Fitting a minibinder to a Deinococcus glyoxalase

This site on a Deinococcus glyoxalase mixes small nonpolar side chains and aromatic rings with charged groups and exposed backbone. A binder has to cover the nonpolar surface while compensating the polar groups for the water it displaces.

Target sequence: MTLLSGFDHMTIQAPADYQASARAFFGEFLQLPELPHPPVVTERGGLWFGLPDGRQLHIAVCEPFAPLDIGHPALRCVDLDALIRRAAEYRVAATPDDLLAPLRRVFLNDPWGNRLEIIERPEAG

Starting binder, 64 residues: QKSSKEKKFVSITLENKKGEEITILYPIDDDDDDDDEKEIQKNAKRTLKNNPKYKKVGRELIVR

Folding the sequences together gives this model.
Amino acid sequence: MTLLSGFDHMTIQAPADYQASARAFFGEFLQLPELPHPPVVTERGGLWFGLPDGRQLHIAVCEPFAPLDIGHPALRCVDLDALIRRAAEYRVAATPDDLLAPLRRVFLNDPWGNRLEIIERPEAG
Amino acid sequence: QKSSKEKKFVSITLENKKGEEITILYPIDDDDDDDDEKEIQKNAKRTLKNNPKYKKVGRELIVR
């Protein structure tokens, strides 16, 4: 028996009035479903997105906003080549990195400069 | 071939001196072009303010 059972969600920060761009980037481009959230989250400008494994990505307003120098979430991707092709269709830079070879990964920036790591794990959840 | 309503986005590319990129992706609607442009400029200005080493280097229309 373990004390912790896994991630529930990650929260990233965004500037005020980010919601349309976030829906385009996380909803349309990354194909994450938008989740319902309580009125208090809505009133604070938050958005919640779902992942296939049932965990969540939350976005919260932070003013003033600045991206972190180092800290970032990492998201799993089943087919990284498909993600890279979709990124090109949306003109989103996907920067490959082979430091952890043979494990494949790319880095993305969201519309406000937050770094996102996308790591390929072919196993379906 | 079945069609659904077209989705349109403006993609704005920002780049720093090291060649690293930020892409602003913003949804647009043909019926609200003036309002969309206002919001696009507001979003781009904010991202540039929050990432002062970047500059706008490109803008494209994306149709899906």
């Amino acid at each position: 028996m373990t004390l912790l059972s896994g991630f529930d969600h990650m929260t990233i920060q965004a500037p005020a009035d980010y919601q349309a761009s976030a829906r385009a980037f996380f909803g349309e481009f990354l194909q994450l479903p938008e989740l319902p959230h309580p009125p208090v989250v809505t009133e604070r400008g938050g958005l919640w997105f779902g992942l296939p494994d049932g965990r969540q990505l939350h976005i919260a307003v932070c003013e003033p906003f600045a991206p972190l120098d180092i800290g970032h979430p990492a998201l799993r991707c089943v087919d990284l080549d498909a993600l890279i092709r979709r990124a090109a269709e949306y003109r989103v830079a996907a920067t490959p990195d082979d430091l952890l070879a043979p494990l494949r990964r790319v880095f993305l920036n969201d519309p406000w400069g937050n770094r996102l790591e996308i790591i390929e794990r072919p196993e379906a959840g | 071939q079945k069609s659904s309503k077209e989705k349109k986005f403006v993609s704005i590319t920002l780049e720093n001196k090291k060649g690293e990129e930020i892409t602003i992706l913003y949804p647009i609607d043909d019926d609200d072009d003036d309002d969309d442009e206002k919001e696009i400029q507001k979003n781009a200005k904010r991202t540039l303010k929050n990432n002062p080493k970047y500059k706008k280097v490109g803008r494209e229309l994306i149709v899906r």

The binder meets the site with three strands, a helix and a loop. All structures and binding effects here are computed predictions, and none comes from experiment. Each variant makes its swaps in the parent, the best binder design so far.

What happens with Thr13 to Ile and Asn43 to Gln?

Result: The pair is expected to enhance affinity and is carried forward. In the helix, Asn43 only grazes the target's Asp17 and Ser21, whereas Gln43 hydrogen-bonds to that serine, probably thanks to its extra reach. Position 13, in the first strand, brushes target Arg91 before and after. The new bond may explain the gain, but neither swap is tested alone.

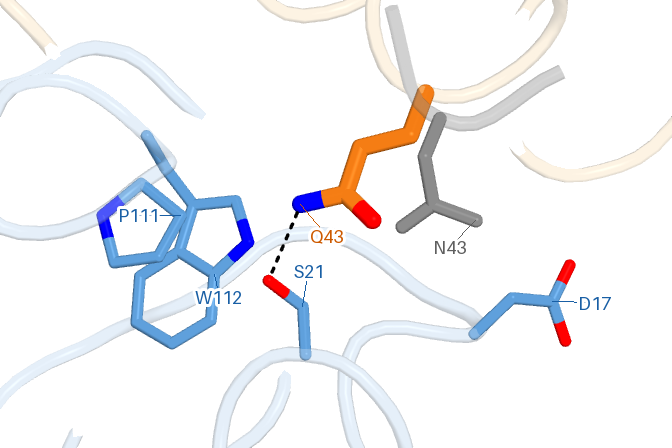
Asn43 to Gln, with the old side chain gray, the new one orange, and target Asp17, Ser21, Pro111 and Trp112 blue. Here and below, any dashes link polar atoms that lie close in one sampled model; some don't hold up in repeat predictions, and the text doesn't count them.

How do Thr47 to Phe and Asn50 to Asp fare?

Result: This variant is far less likely to bind, by the model, and the parent stays. In the parent's helix, Thr47 hydrogen-bonds to the backbone of target Pro111 and rests against target Trp112, while Asn50 meets target Phe65. The variant cannot be placed reliably, so any trouble from the added bulk or charge is conjecture.

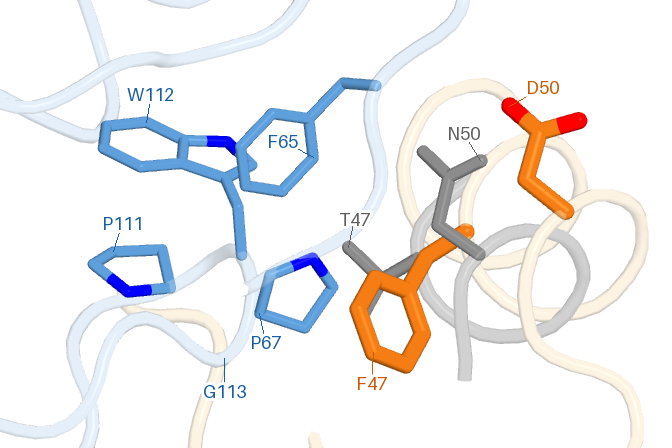
Thr47 to Phe and Asn50 to Asp, with target Phe65, Pro111 and Trp112.

What follows from Phe9 to Arg and Ile62 to Asn?

Result: The swaps are predicted to impair binding severely and are dropped. Phe9, in the first strand, covers target Ala24, Glu28 and Tyr90, but arginine keeps only the tyrosine. Ile62, in the third strand, also touches that ring, while asparagine finds no lasting partner. Binder Ser11 loses its hydrogen bond too. Lost nonpolar packing seems to outweigh new contacts from binder Leu25 and Gln43.

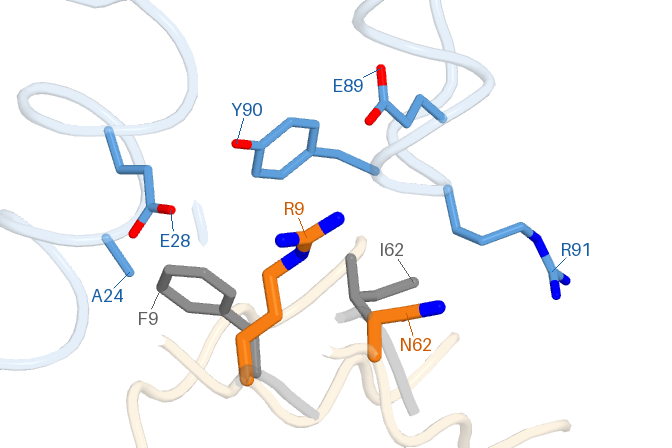
Phe9 to Arg and Ile62 to Asn, with target Ala24, Glu28 and Tyr90.

What do Glu21 to Gln and Glu39 to Gln do?

Result: The variant is predicted to bind more tightly and becomes the parent. Position 21, in the second strand, keeps its contact with target Ala93 and its backbone hydrogen bond to target Asn109. Helix position 39 has no stable contact either way. Binder Arg46 gains a salt bridge to target Asp17, and shedding negative charge may suit a site with several acidic residues.

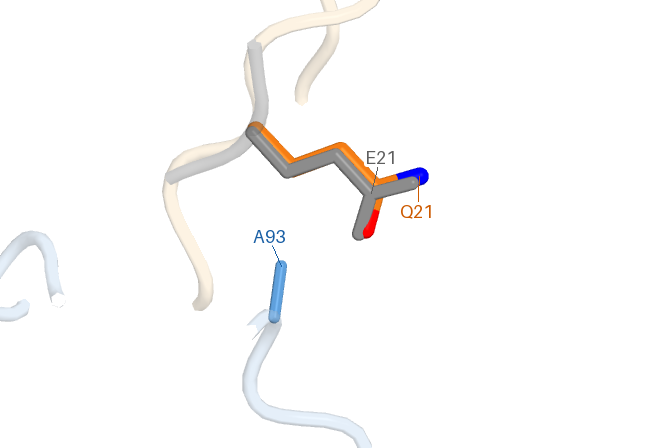
Glu21 to Gln beside target Ala93.

How does the design respond to Ile13 to Thr and Pro27 to Val?

Result: Much weaker binding is predicted, so the parent stands. Ile13 lies against target Arg91 in this parent, and threonine hardly reaches it. In the second strand, Pro27 touches target Ala20, whereas valine meets target Ala24. Proline restricts the backbone, so replacing it may also disturb the strand's shape.

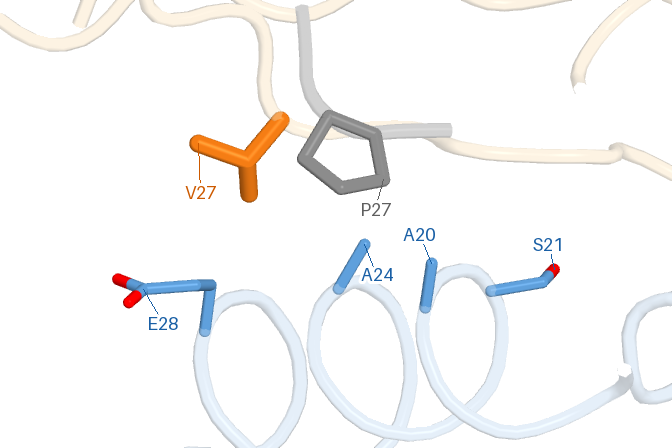
Pro27 to Val, with target Ala20, Ser21, Ala24 and Glu28.

What comes of Ser11 to Ala and Glu20 to Asp?

Result: These swaps are expected to help, and both join the parent. In the first strand, Ser11 hydrogen-bonds to the backbone of target Tyr90 and touches target Arg91, while alanine only skims them. Position 20, in the second strand, has no persistent contact in either form. The contacts do not explain the gain.

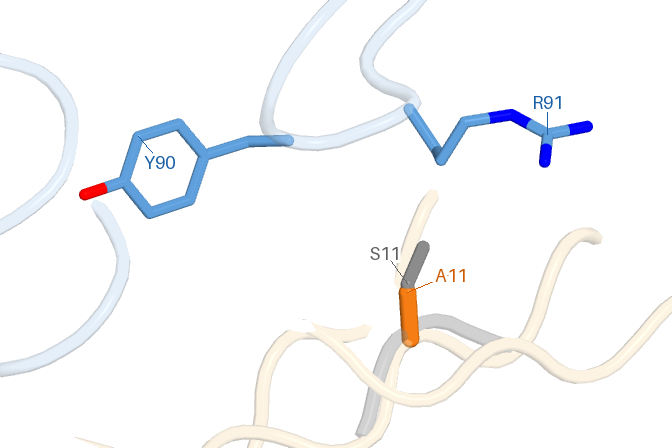
Ser11 to Ala beside target Tyr90 and Arg91.

What about Asn50 to Ala with Arg64 to Tyr?

Result: By the model, binding becomes much less likely, and neither swap is kept. In the third strand, Arg64 forms a salt bridge with target Glu89 and both contacts and hydrogen-bonds to target Tyr90, despite the like charge of target Arg86 nearby. Tyrosine cannot supply that bridge, and Ala50 offers target Phe65 less surface. With no dependable structure for the complex, these remain possible causes.

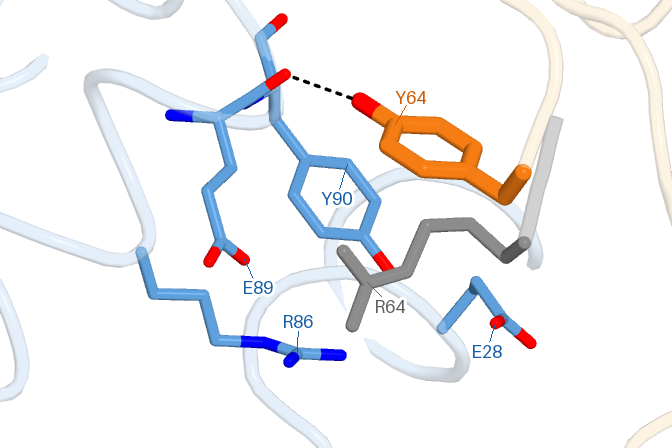
Arg64 to Tyr, with target Arg86, Glu89 and Tyr90.

What is the effect of Ile22 to Gln and Thr23 to Val?

Result: The pair is expected to reduce affinity sharply and is discarded. In the second strand, Ile22 lies across target Asn109, Pro111 and Gly113. Glutamine bonds to the proline's backbone but keeps packing only against the asparagine. Val23 still touches target Arg91 and Val92, yet lacks the hydroxyl that bonds to the arginine's backbone. Binder Ile13 also loses its packing. The strand seems to prefer a nonpolar residue followed by a polar one here.

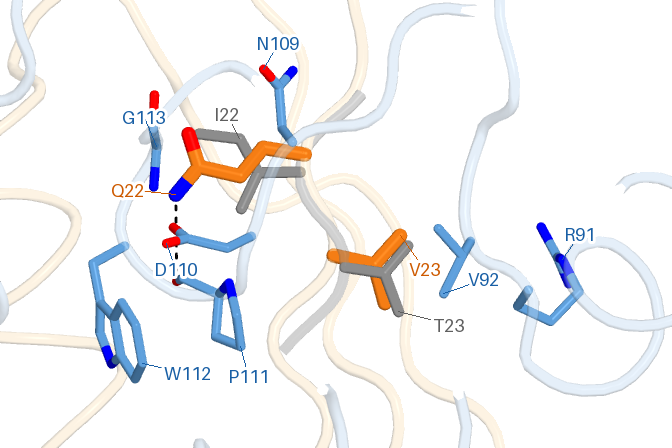
Ile22 to Gln and Thr23 to Val, with target Arg91, Val92, Asn109, Pro111 and Gly113.

Where do Arg46 to Glu and Ile62 to Leu lead?

Result: Predicted binding is essentially unchanged, and the parent is retained. In the helix, Glu46 touches target Pro15 and gives up arginine's bonds to target Asp17 and the Ala16 backbone. Leu62 keeps target Tyr90 and adds target Arg91, while binder Phe9 leaves the tyrosine. Either the salt bridge matters little or the swaps offset each other.

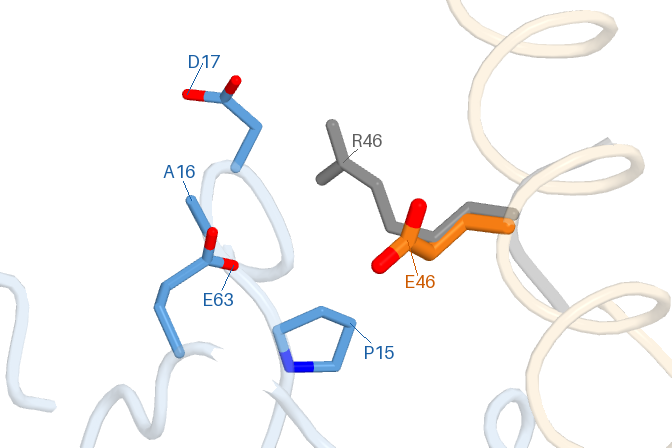
Arg46 to Glu, with target Pro15, Ala16, Asp17 and Glu63.

How do Lys7 to Ser and Asn50 to Lys affect binding?

Result: They are expected to hurt greatly and are left behind. Lys7, in the first strand, makes a salt bridge with target Glu28 that serine cannot replace. Lys50 puts a long, charged chain where asparagine meets target Phe65. No trustworthy placement emerges, so the new contacts are unknown.

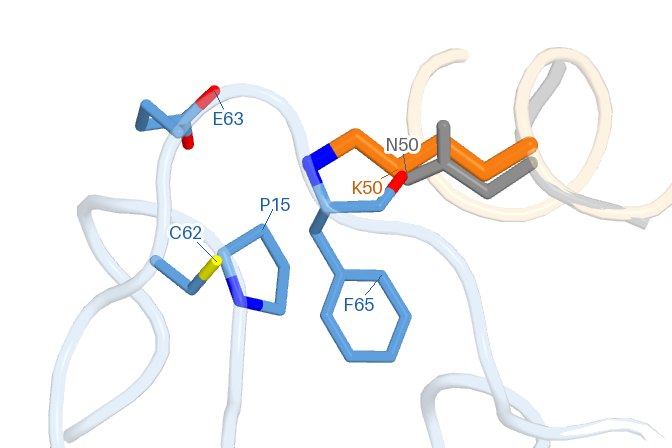
Asn50 to Lys, overlaid on the parent's pose, with target Pro15, Glu63 and Phe65.

What if Asn50 to Lys comes with Thr47 to Ile?

Result: This variant is predicted to bind more weakly than the parent, which stays. Lys50 touches target Phe65 and bonds to its backbone. Ile47 keeps target Trp112 but loses threonine's bond to target Pro111. The binder's Arg46 salt bridge and its Asn51 bond to the target's Trp112 backbone also vanish. Both Lys50 variants share a parent, so the milder loss suggests that, alongside Lys50, Ser7 costs more than Ile47.

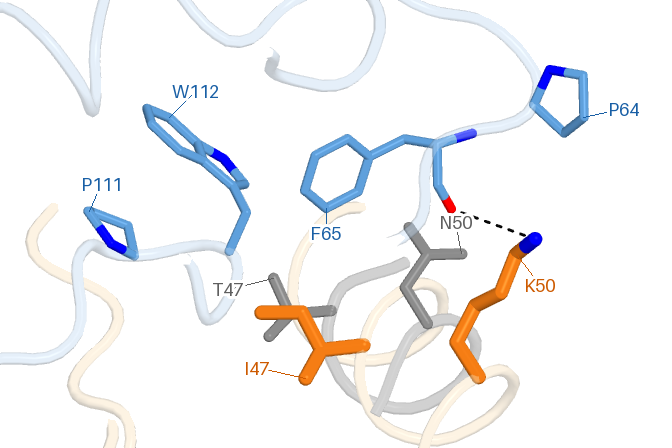
Asn50 to Lys and Thr47 to Ile, with target Phe65, Pro111 and Trp112.

What happens with Gln43 to Leu and Asn50 to Val?

Result: A large drop in affinity is expected, and the swaps are set aside. Leu43 cannot make glutamine's hydrogen bond to target Ser21 and only grazes target Asp17. Val50 still meets target Phe65, but binder Thr47 loses contact with target Trp112. This face of the helix may need its polar groups.

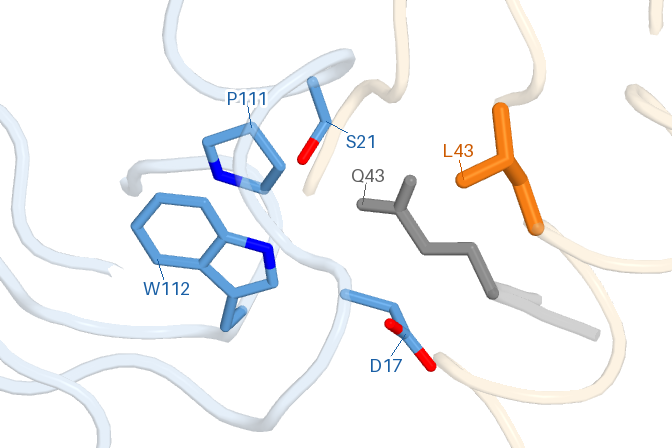
Gln43 to Leu, with target Asp17, Ser21, Pro111 and Trp112.

How do Glu60 to Leu and Arg64 to Asn fare?

Result: The model makes this variant far less likely to bind, so the parent remains. Both swaps remove third-strand charges, which pair Glu60 with target Arg91 and Arg64 with target Glu89. Losing those salt bridges is a plausible cause, though the variant's position on the target is too uncertain to confirm it.

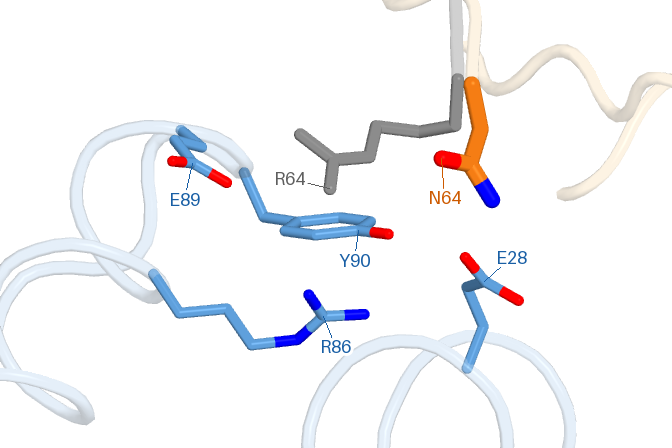
Arg64 to Asn, overlaid on the parent's pose, with target Arg86, Glu89 and Tyr90.

What do Thr23 to Trp and Tyr26 to Asn bring?

Result: They are predicted to impair binding heavily and are not adopted. In the parent's second strand, Thr23 bonds to the backbone of target Arg91, and Tyr26 covers target Ala20. Tryptophan may be too large for the first spot and asparagine too small for the second, but there is no reliable bound arrangement to inspect.

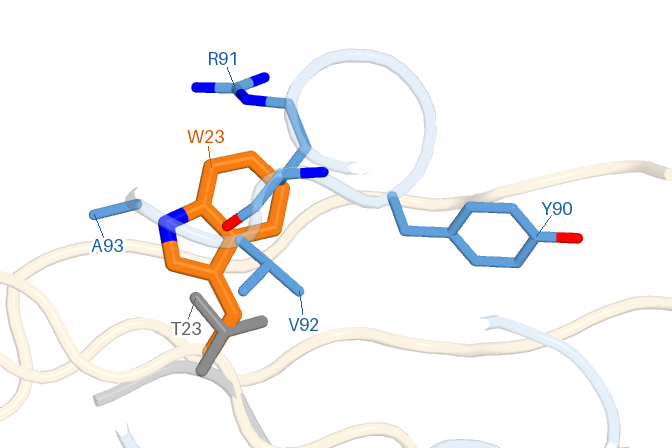
Thr23 to Trp, overlaid on the parent's pose, with target Tyr90, Arg91, Val92 and Ala93.

What follows from Ala11 to Ser and Ile13 to Thr?

Result: Restoring these starting residues is expected to reduce affinity, and the parent is kept. Ser11 regains its bond to the backbone of target Tyr90, while Thr13 gives up most of isoleucine's contact with target Arg91. The packing may be worth more than the bond, since a hydroxyl must shed water to enter an interface.

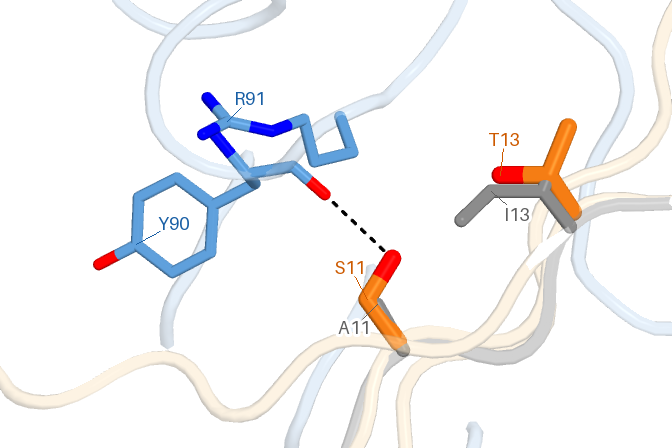
Ala11 to Ser and Ile13 to Thr beside target Tyr90 and Arg91.

What if Ala11 to Ser comes with Gln21 to Glu?

Result: Weaker binding is predicted, and neither swap is kept. Serine again bonds to the backbone of target Tyr90, and position 21 holds its contacts with target Ala93 and Asn109. The contacts leave the loss unexplained, although burying a hydroxyl or restoring a negative charge could contribute.

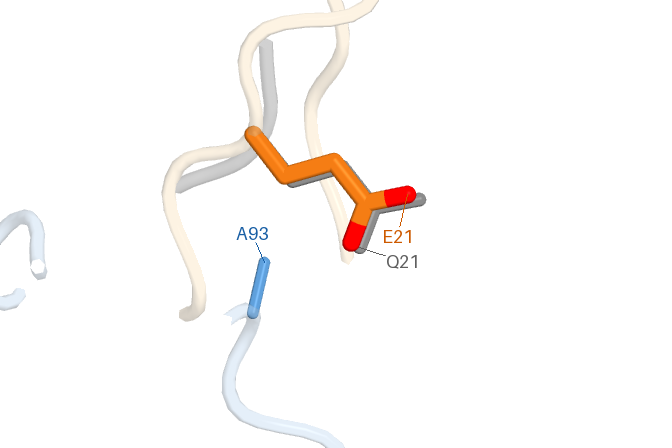
Gln21 to Glu beside target Ala93.

What is the effect of Pro27 to Lys and Asn50 to Gln?

Result: The pair is expected to hurt, so the parent stands. Lys27 trades target Ala20 for a salt bridge with target Glu28, and Gln50 reaches target Pro15 as well as Phe65. However, binder Leu25 loses its backbone bond to target Ser21, and binder Arg64 its bond to target Tyr90. The new contacts may come at the price of a poorer overall fit.

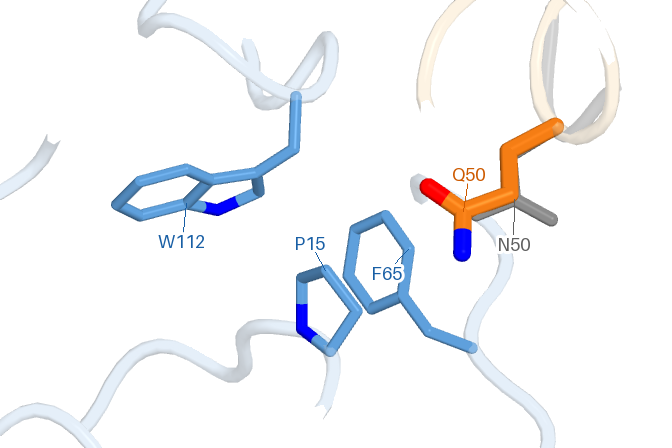
Asn50 to Gln, with target Pro15, Phe65 and Trp112.

What comes of Ile22 to Lys and Glu60 to Ser?

Result: Binding is much less likely, by the model, and the swaps are dropped. Lysine brings a charge where Ile22 covers target Asn109, Pro111 and Gly113, and serine cannot form the salt bridge from Glu60 to target Arg91. Either could matter, as the variant has no convincing placement.

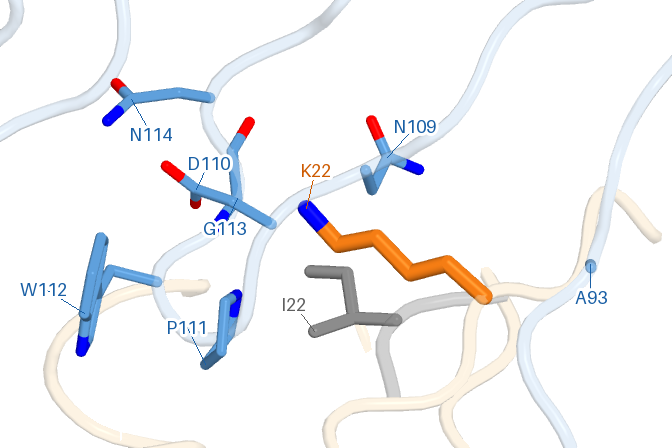
Ile22 to Lys, overlaid on the parent's pose, with target Asn109, Pro111 and Gly113.

The best design overall carries Ser11 to Ala, Thr13 to Ile, Glu20 to Asp, Glu21 to Gln, Glu39 to Gln and Asn43 to Gln. It is predicted to bind far more tightly than the start, and its interface is modelled with confidence.

Final binder: QKSSKEKKFVAIILENKKGDQITILYPIDDDDDDDDEKQIQKQAKRTLKNNPKYKKVGRELIVR

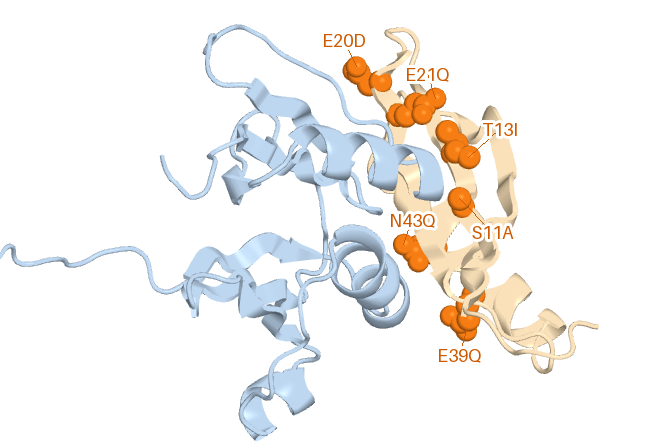
The final complex, with the target pale blue, the binder pale orange, and side chains that differ from the start as orange spheres.

Because the swaps come in pairs, preferences at single positions are inferences. On the strands, the predictions favor nonpolar cover: binder Phe9, Leu25 and Ile62 around target Tyr90, binder Ile13 against target Arg91, binder Ile22 over target Pro111, and binder Tyr26 and Pro27 on target Ala20. They also favor keeping the complementary charges of binder Lys7, Glu60 and Arg64, opposite target Glu28, Arg91 and Glu89 respectively.

For hydrogen bonds, the favored binder has threonines at 23 and 47 to meet the target's backbone and a glutamine at 43 to reach target Ser21. It keeps Asn50 beside target Phe65, since every variant replacing it fares worse. Small Ala11 and neutral Gln21 and Gln39 accompany the predicted gains, while binder positions 46 and 62 tolerate the one pair of swaps tried together.

The predictions argue against bulky rings in place of those threonines, polar groups in place of binder Phe9 or Ile22, and removal of the strands' salt bridges. An added hydrogen bond or charge pair does not by itself promise better predicted binding, especially when existing packing or backbone bonds are lost with it.